# Designing a minibinder against an SRPBCC family protein

The target was an SRPBCC family protein from the Terrabacteria group.

Target sequence: MTAFEYSETLEYSSASVFALLTDLDARPAWIKGILEVRVTPPGPAQLGTSYFEAGKYSGYKSEKTLRVVEFEQDRLLALETEASTPNSFRESYRLEALSEGSCRLVLTAEIGNVPKVAEFFMKQEMKKTQPQNVARLKSLLASRSSQAR

Starting binder sequence: ENYMEILKKFASQLKEIKNILDEQFDDDDDDDDDEGVMVRIYKYMKKLFKKIFKKVKSGDEDNLDDLIQEFKDLYTFWMNNDPIIR

This is the structural model for those sequences.
């Protein structure tokens, strides 16, 4: 099992960040490469929500289906491929409130059954892309904050 | 067991992967400044195949079975769905 972790302090409440993270239909707007998503049942993620995504990542097209396997309001969202898939993949978003208007976000990606050289290529790609995705997440948070006024 | 039959199989597997990449690869250049993970794995497998081929030809069996297993593992990984993390 290979894990990659990225964390960043956000000047937004954990509740506001969590609301965006559970709005899985918004993922194409902040995760580079996602072209299409489908959330079943429609609406904010909850335990057991099924999430399909199709995307293009550095020229390679792929599709995956995940299920929400952990959910703690304003603290934890985790999605994982079904156990029957050949290559397991799990992503998690953990939030720690630091103040009323700030939190720490920890993103973790876990991949099973990955040969070492493939793991190396995947980790290098994630070091490049995750900060860019969080930057876009922050832009989306800023847009939603101004709308609430 | 038979290294020449293994090499024939690996060459066929590399051709299979190349055909898949040629069919799936999007020609949109805006996102393709660097290679994707699946293309990088394929290029590594080609280099690994050449190393295995050289060792078989020269009779150098040092670590040869390990290299063969690595190629098999990479092929299985490559063919068993999308390993890419966003």
């Amino acid at each position: 099992m290979t894990a990659f972790e990225y964390s960043e302090t956000l000047e937004y409440s954990s509740a506001s960040v969590f609301a965006l993270l559970t709005d899985l239909d918004a993922r194409p707007a902040w995760i580079k490469g996602i072209l299409e998503v489908r959330v079943t049942p429609p609406g904010p993620a909850q335990l057991g929500t099924s999430y399909f995504e199709a995307g293009k990542y550095s020229g390679y097209k792929s599709e995956k289906t995940l299920r929400v396997v952990e959910f703690e309001q304003d603290r934890l969202l985790a999605l994982e491929t079904e156990a029957s898939t050949p290559n397991s993949f799990r992503e998690s978003y953990r939030l720690e409130a630091l103040s009323e208007g700030s939190c720490r976000l920890v993103l973790t990606a876990e991949i099973g059954n990955v040969p070492k050289v493939a793991e190396f290529f995947m980790k290098q790609e994630m070091k490049k892309t995750q900060p860019q995705n969080v930057a876009r997440l922050k832009s989306l948070l800023a847009s939603r904050s101004s709308q609430a006024r | 067991e038979n290294y020449m039959e293994i090499l024939k199989k690996f060459a066929s597997q590399l051709k299979e992967i190349k055909n898949i990449l040629d069919e799936q690869f999007d020609d949109d250049d805006d996102d393709d400044d660097d290679e994707g993970v699946m293309v990088r794995i394929y290029k590594y497998m080609k280099k690994l195949f050449k190393k295995i081929f050289k060792k078989v030809k020269s009779g150098d069996e040092d670590n040869l079975d390990d290299l063969i297993q690595e190629f098999k593992d990479l092929y299985t990984f490559w063919m068993n769905n999308d390993p890419i993390i966003r």

All structures and outcomes here are computed, with each verdict resting on a predicted interface rather than an assay.

## Helix 2 and the binder's C-terminal end

The first candidate combined the binder edits Asp26Glu, Tyr44Val and Asn80Tyr, and it scored below the starting design. Loop residue Asp26 had formed a salt bridge with target Lys56, which the longer glutamate did not keep. In helix 2, Val44 still lay against target Val117 and Phe121, while Tyr80 in helix 3 only grazed target Pro86, where asparagine had packed. No single edit could be blamed, and the starting design remained the current lead.

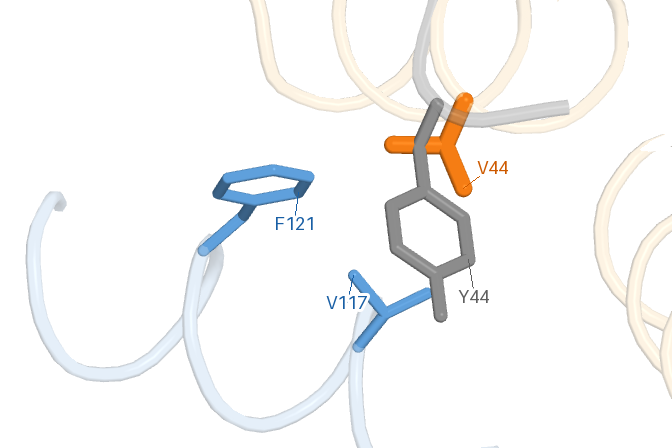
Tyr44Val beside target Val117 and Phe121, with the old side chain gray, the new one orange and target residues blue. Each close-up shows one of several predicted models, with close polar atoms joined by dashes; the text goes by what most predictions agree on, which may be fewer bonds.

Arg40Trp, Ile41Leu and Ile85Ser together were strongly disfavored by the calculation. In helix 2, Trp40 added contact with target Val117, but Leu41 lost target Phe121. Near the C terminus, Ile85 had nestled among target Phe89, Ile111, Met122 and Met126, whereas the small, polar serine merely brushed target Lys64. Lost hydrophobic packing and the lost charge at position 40 were both plausible causes.

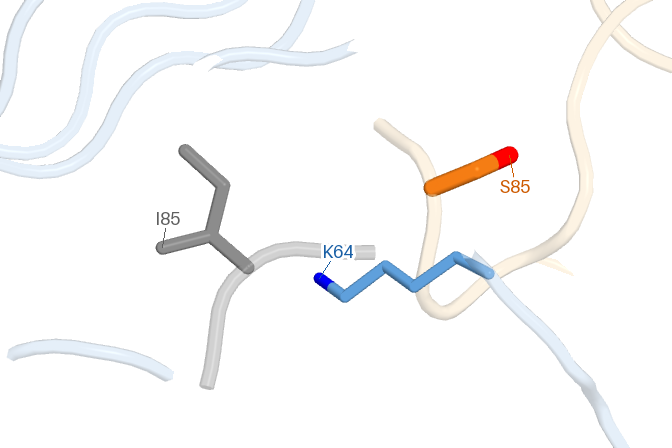
Ile85Ser near target Lys64, with the old binder laid onto the new pose.

Met38Pro was predicted to be beneficial and was carried into the current lead. Both side chains rested on target Tyr60, so the contacts did not explain the gain. Proline often suits the first turn of a helix, and it may have steadied the start of helix 2.

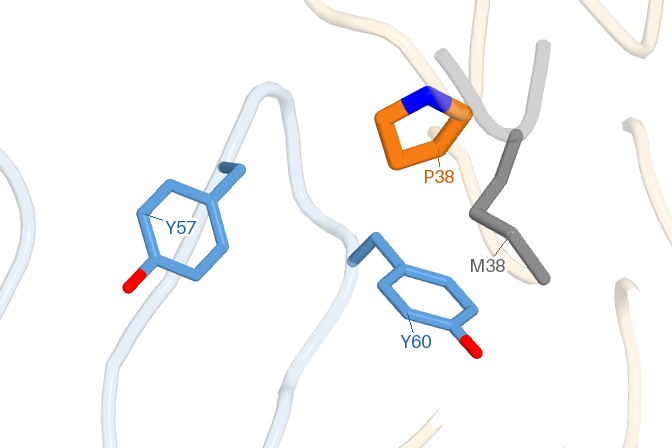
Met38Pro with target Tyr57 and Tyr60.

The predicted effect of Asp34Glu, Lys72Ser and Pro83His was neutral, and they were not kept. Loop residue Glu34 turned a faint contact with target Lys128 into a salt bridge, and His83 in helix 3 gained a hydrogen bond to target Asn87. Position 72 had no lasting target contact either way. Added polar contacts thus brought no net benefit.

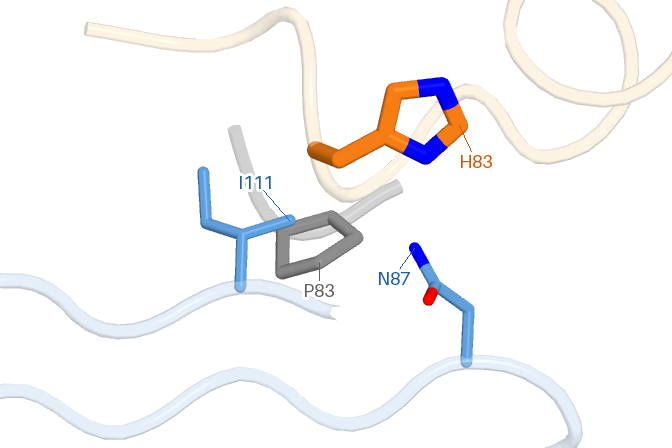
Pro83His with target Asn87 and Ile111, the old binder laid onto the new pose.

## Around target Tyr60

Gln24Asn, at the end of helix 1, scored level with the current lead and was set aside. Neither amide engaged the target consistently, so shortening the side chain had little to disturb.

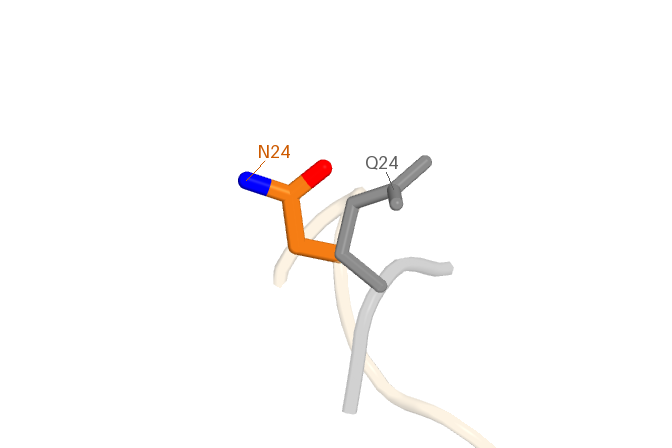
Gln24Asn, with no target residue near enough to draw.

With Asp82His in helix 3, predicted affinity rose, and this candidate became the current lead. Aspartate had only skimmed target Ser62, Glu63 and Lys64, whereas histidine hydrogen-bonded to target Tyr60. The binder shifted, gaining backbone hydrogen bonds from Asp26, Asp34 and Pro83 to target Gly59, Ser58 and Glu63, respectively. Binder Arg86 lost a salt bridge to target Glu91 but escaped the like charge of target Arg27. The new bonds probably helped, as may the removal of an acid near target Glu63.

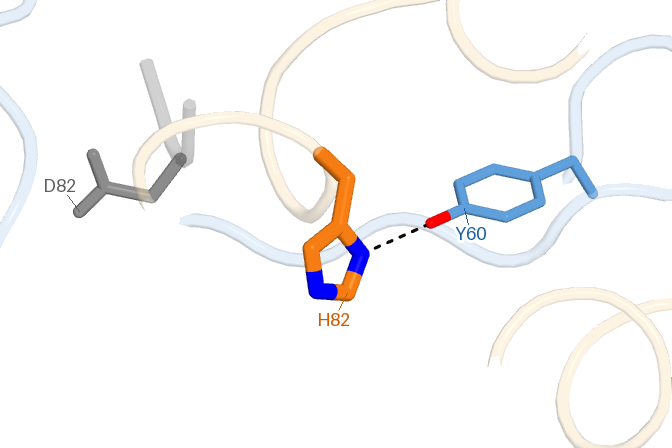
Asp82His with target Tyr60, the old binder laid onto the new pose.

The next candidate joined Gln24Asn with the loop edits Phe25Met and Glu35Asp. It scored above the current lead, and all three edits were carried forward. Position 24, by now against target Tyr60, gained a hydrogen bond between its backbone and that of target Lys61. The flexible Met25 reached target Tyr60 as well as Gly59, while Asp35 stayed peripheral. Binder Asp29 also gained a salt bridge to target Lys56. A closer fit along this stretch was a likely explanation, although no edit could be credited alone.

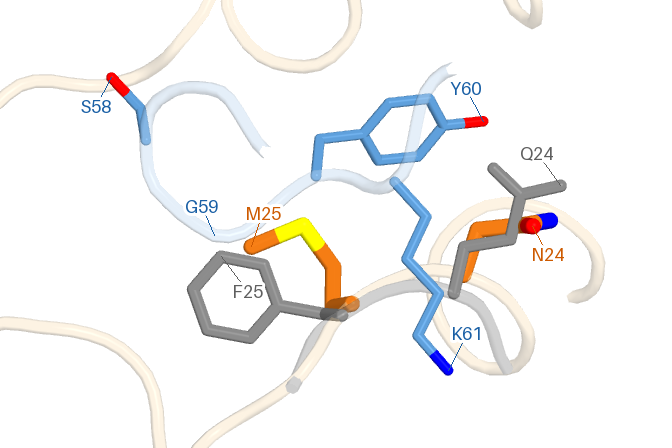
Gln24Asn and Phe25Met with target Ser58, Gly59, Tyr60 and Lys61.

## The contact faces of helices 2 and 3

Arg40Phe made predicted affinity fall sharply. Arginine had lain along target Phe121 while hydrogen-bonding to target Gln124. Phenylalanine touched target Val117 and Phe121 but could not make that bond. Binder Ile41 also lost target Phe121, and binder Asp29 lost its salt bridge. Despite its aromatic neighbor, position 40 appeared to need more than a hydrophobic surface.

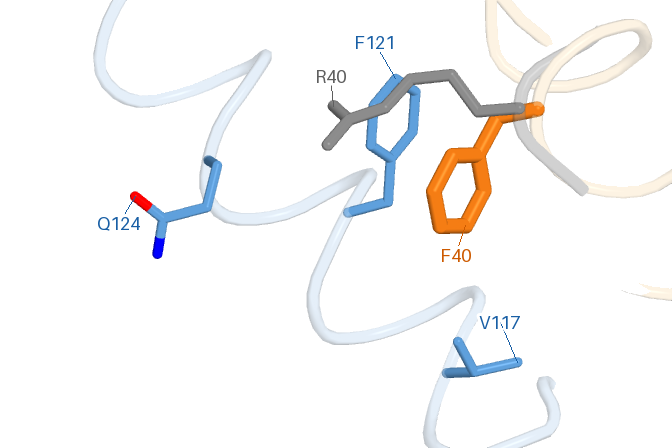
Arg40Phe with target Val117, Phe121 and Gln124.

A candidate bearing Arg40Ile, Glu70Asn and Ile85Gln scored far below the current lead. It could not be placed reliably on the target, leaving its contacts unknown. Binder Glu70 and Ile85 had made only marginal contacts in the current lead, so the loss of Arg40 was a reasonable, though unproven, suspect.

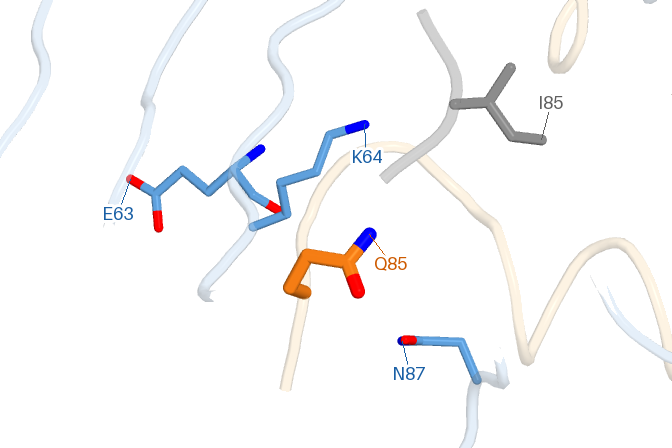
Ile85Gln near target Glu63, Lys64 and Asn87, with the variant laid onto the earlier design's pose.

Pro83His, now tried alone, was predicted to be neutral and was not adopted. Histidine kept the main-chain hydrogen bond with target Glu63 but dropped the one to target Ser62. Because this position worked through its backbone, its side chain may have mattered little.

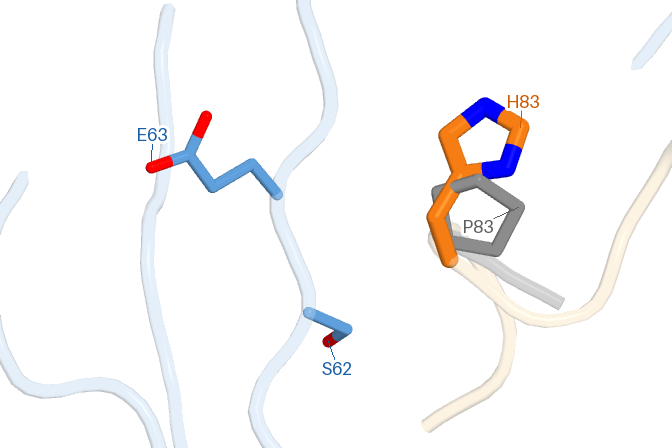
Pro83His with target Ser62 and Glu63.

Arg40Lys left predicted affinity about the same, and arginine was retained. Lysine still lay on target Phe121, although the bond to target Gln124 and the salt bridge from binder Asp29 disappeared. Those losses were therefore unlikely to explain the phenylalanine result by themselves. A long, flexible, positively charged side chain seemed to be what counted.

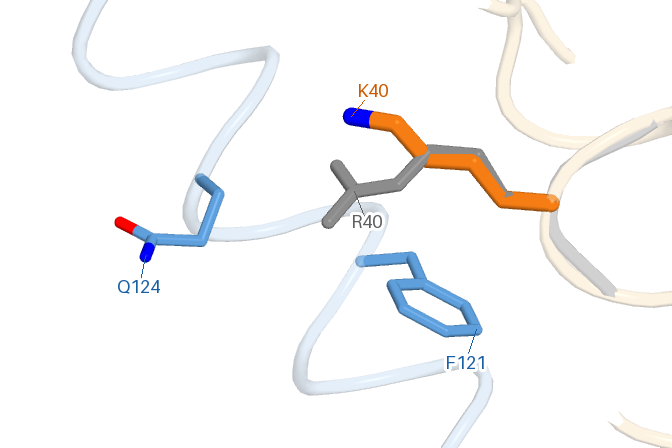
Arg40Lys with target Phe121 and Gln124.

For Phe77Tyr in helix 3, the predicted effect was strongly negative. Phenylalanine had occupied a hydrophobic patch formed by target Ile111, Val114, Pro115, Ala118 and Met122. Tyrosine kept all but Ile111, while binder Asn24 and Asp26 lost their backbone bonds to the target. A hydroxyl is costly to bury without a partner, and accommodating it may have disturbed the wider interface.

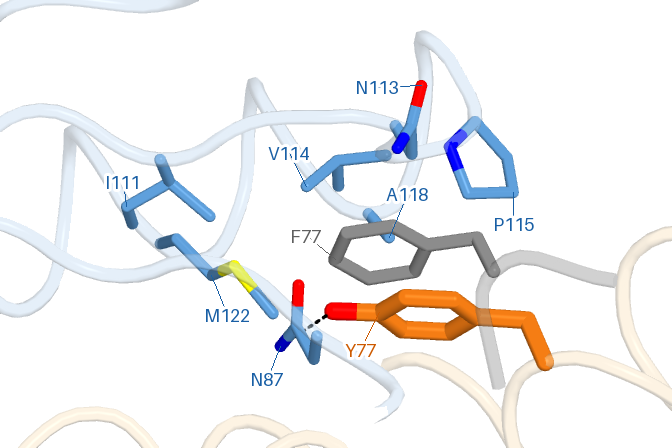
Phe77Tyr among target Ile111, Val114, Pro115, Ala118 and Met122.

Ile84Glu, at the end of helix 3, was disfavored by the calculation. Isoleucine had packed against target Lys64, Asn87 and Phe89, with a backbone hydrogen bond to that lysine. Glutamate retained only the packing on Lys64 and formed no salt bridge, suggesting that a charge was a poor exchange for nonpolar contact.

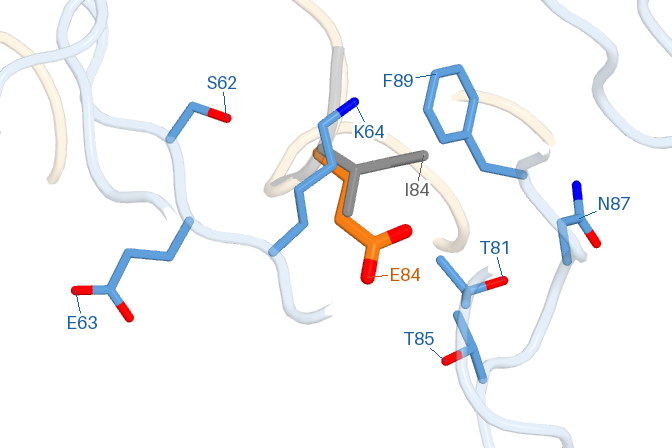
Ile84Glu with nearby target residues, including Lys64, Asn87 and Phe89.

Val37Asn was predicted to be deleterious. At the start of helix 2, valine had fitted against target Phe121, Met122 and Glu125. Asparagine kept only Phe121, adding a hydrogen bond to its backbone, and binder Arg40 and Tyr44 also lost contacts with that target helix. The new bond apparently did not repay the lost packing.

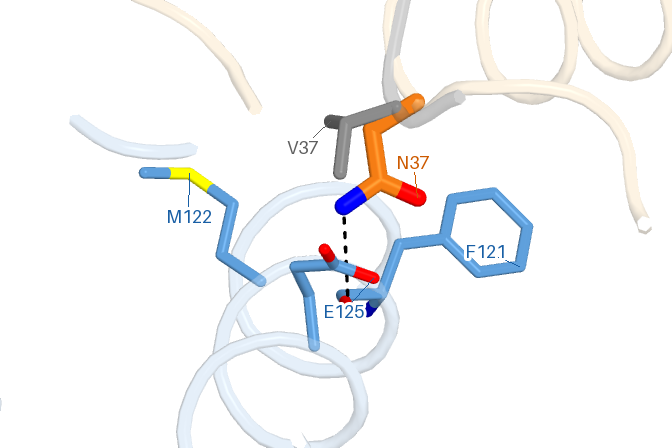
Val37Asn with target Phe121, Met122 and Glu125.

## The acidic loop and the target's strands

Asp29Gln made no appreciable difference to the prediction and was not kept. Aspartate had contacted target Gly59 and paired with target Lys56, whereas glutamine only brushed target Ser58. That salt bridge seemed dispensable, perhaps because binder Asp26 paired with the same lysine.

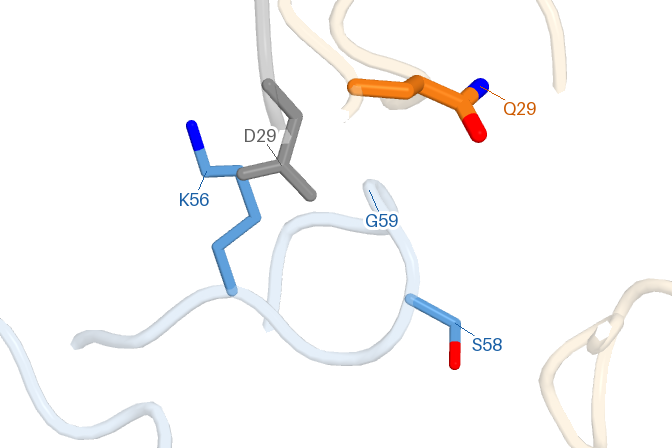
Asp29Gln with target Lys56, Ser58 and Gly59.

Asn24Tyr was neither favored nor disfavored, so asparagine stayed. Tyrosine preserved the contact with target Tyr60 and the backbone bond to target Lys61, and added packing on the latter, while binder Asp29 lost its salt bridge. The backbone interaction may have mattered more here than side-chain size.

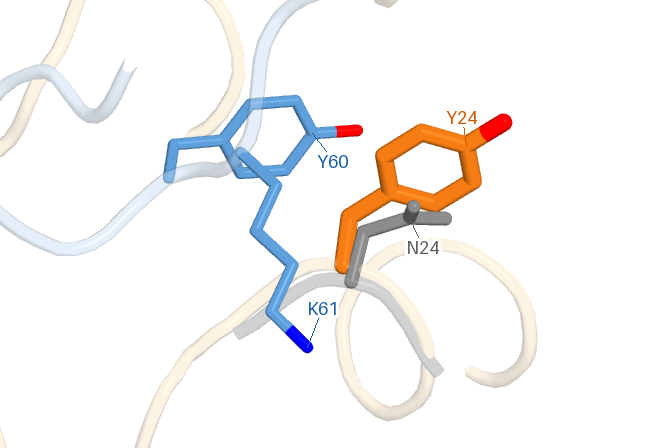
Asn24Tyr with target Tyr60 and Lys61.

When Asp26Tyr, Pro38Lys and Phe77Met were combined, predicted affinity fell steeply. Tyr26 gave up the salt bridge to target Lys56 and the backbone bond to target Gly59. Lys38 still touched target Tyr60 but lacked proline's rigidity, and Met77 lost target Ile111 and Ala118. The binder also shifted, and the penalty could not be divided among the edits.

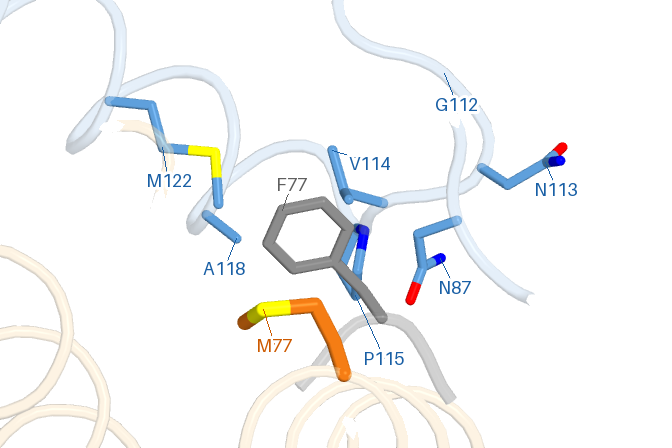
Phe77Met with nearby target residues, including Val114, Pro115, Ala118 and Met122.

Leu21Met in helix 1 scored on a par with the current lead and was left out. Both residues leaned on target Tyr60, which suggested that either hydrophobic side chain could serve.

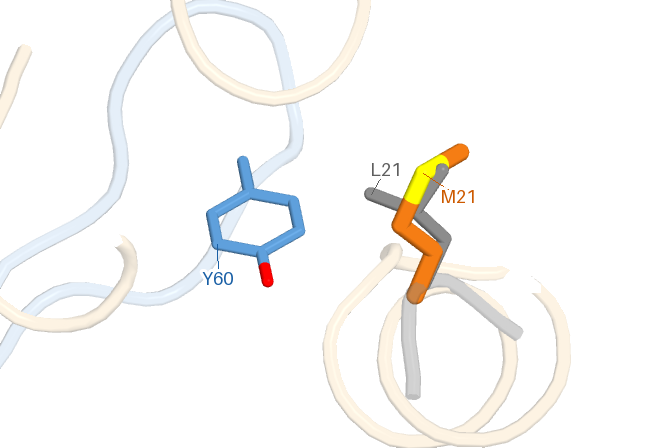
Leu21Met with target Tyr60.

The predicted effect of Ile84Phe was negative. The ring kept isoleucine's partners and also reached target Leu66 and Thr81, but neighboring binder Pro83 lost its backbone bond with target Glu63. The extra bulk may have pushed the binder's backbone out of alignment with the strand.

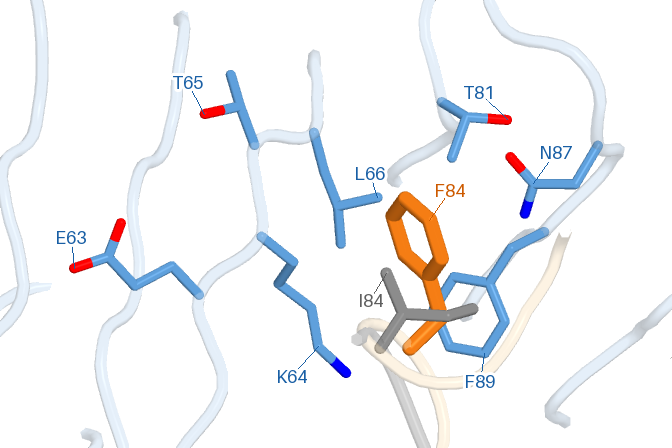
Ile84Phe among target Glu63, Lys64, Leu66, Thr81, Asn87 and Phe89.

## The interface as a whole

The best design carried Gln24Asn, Phe25Met, Glu35Asp, Met38Pro and Asp82His. It scored far above the starting design, and its interface was predicted with confidence.

Final binder sequence: ENYMEILKKFASQLKEIKNILDENMDDDDDDDDDDGVPVRIYKYMKKLFKKIFKKVKSGDEDNLDDLIQEFKDLYTFWMNNHPIIR

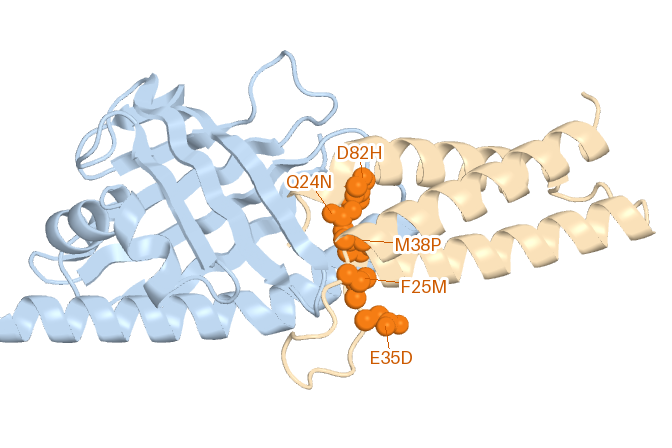
The final complex, with the target pale blue, the binder pale orange and side chains that differ from the start as orange spheres.

The predictions favored closely fitted hydrophobic side chains on the binder: Phe77 on the patch around target Val114 and Met122, Val37 against target Phe121 and Met122, and Ile84 beside target Lys64 and Phe89. At binder position 40, they favored a long, positively charged residue, either arginine or lysine. Around target Tyr60, they favored Pro38, His82 and, as a group, Asn24, Met25 and Asp35, with backbone hydrogen bonds along the adjoining target loop and strand. Binder Asp26 appeared worth keeping opposite target Lys56, although it was never edited alone.

Binder positions 21, 24, 29 and 83 tolerated the substitutions tried. The edits to avoid, by the calculation, were a hydroxyl on the ring at 77, a polar replacement at 37, an acid or a bulky ring at 84, and a hydrophobic replacement at 40, even when they brought new contacts.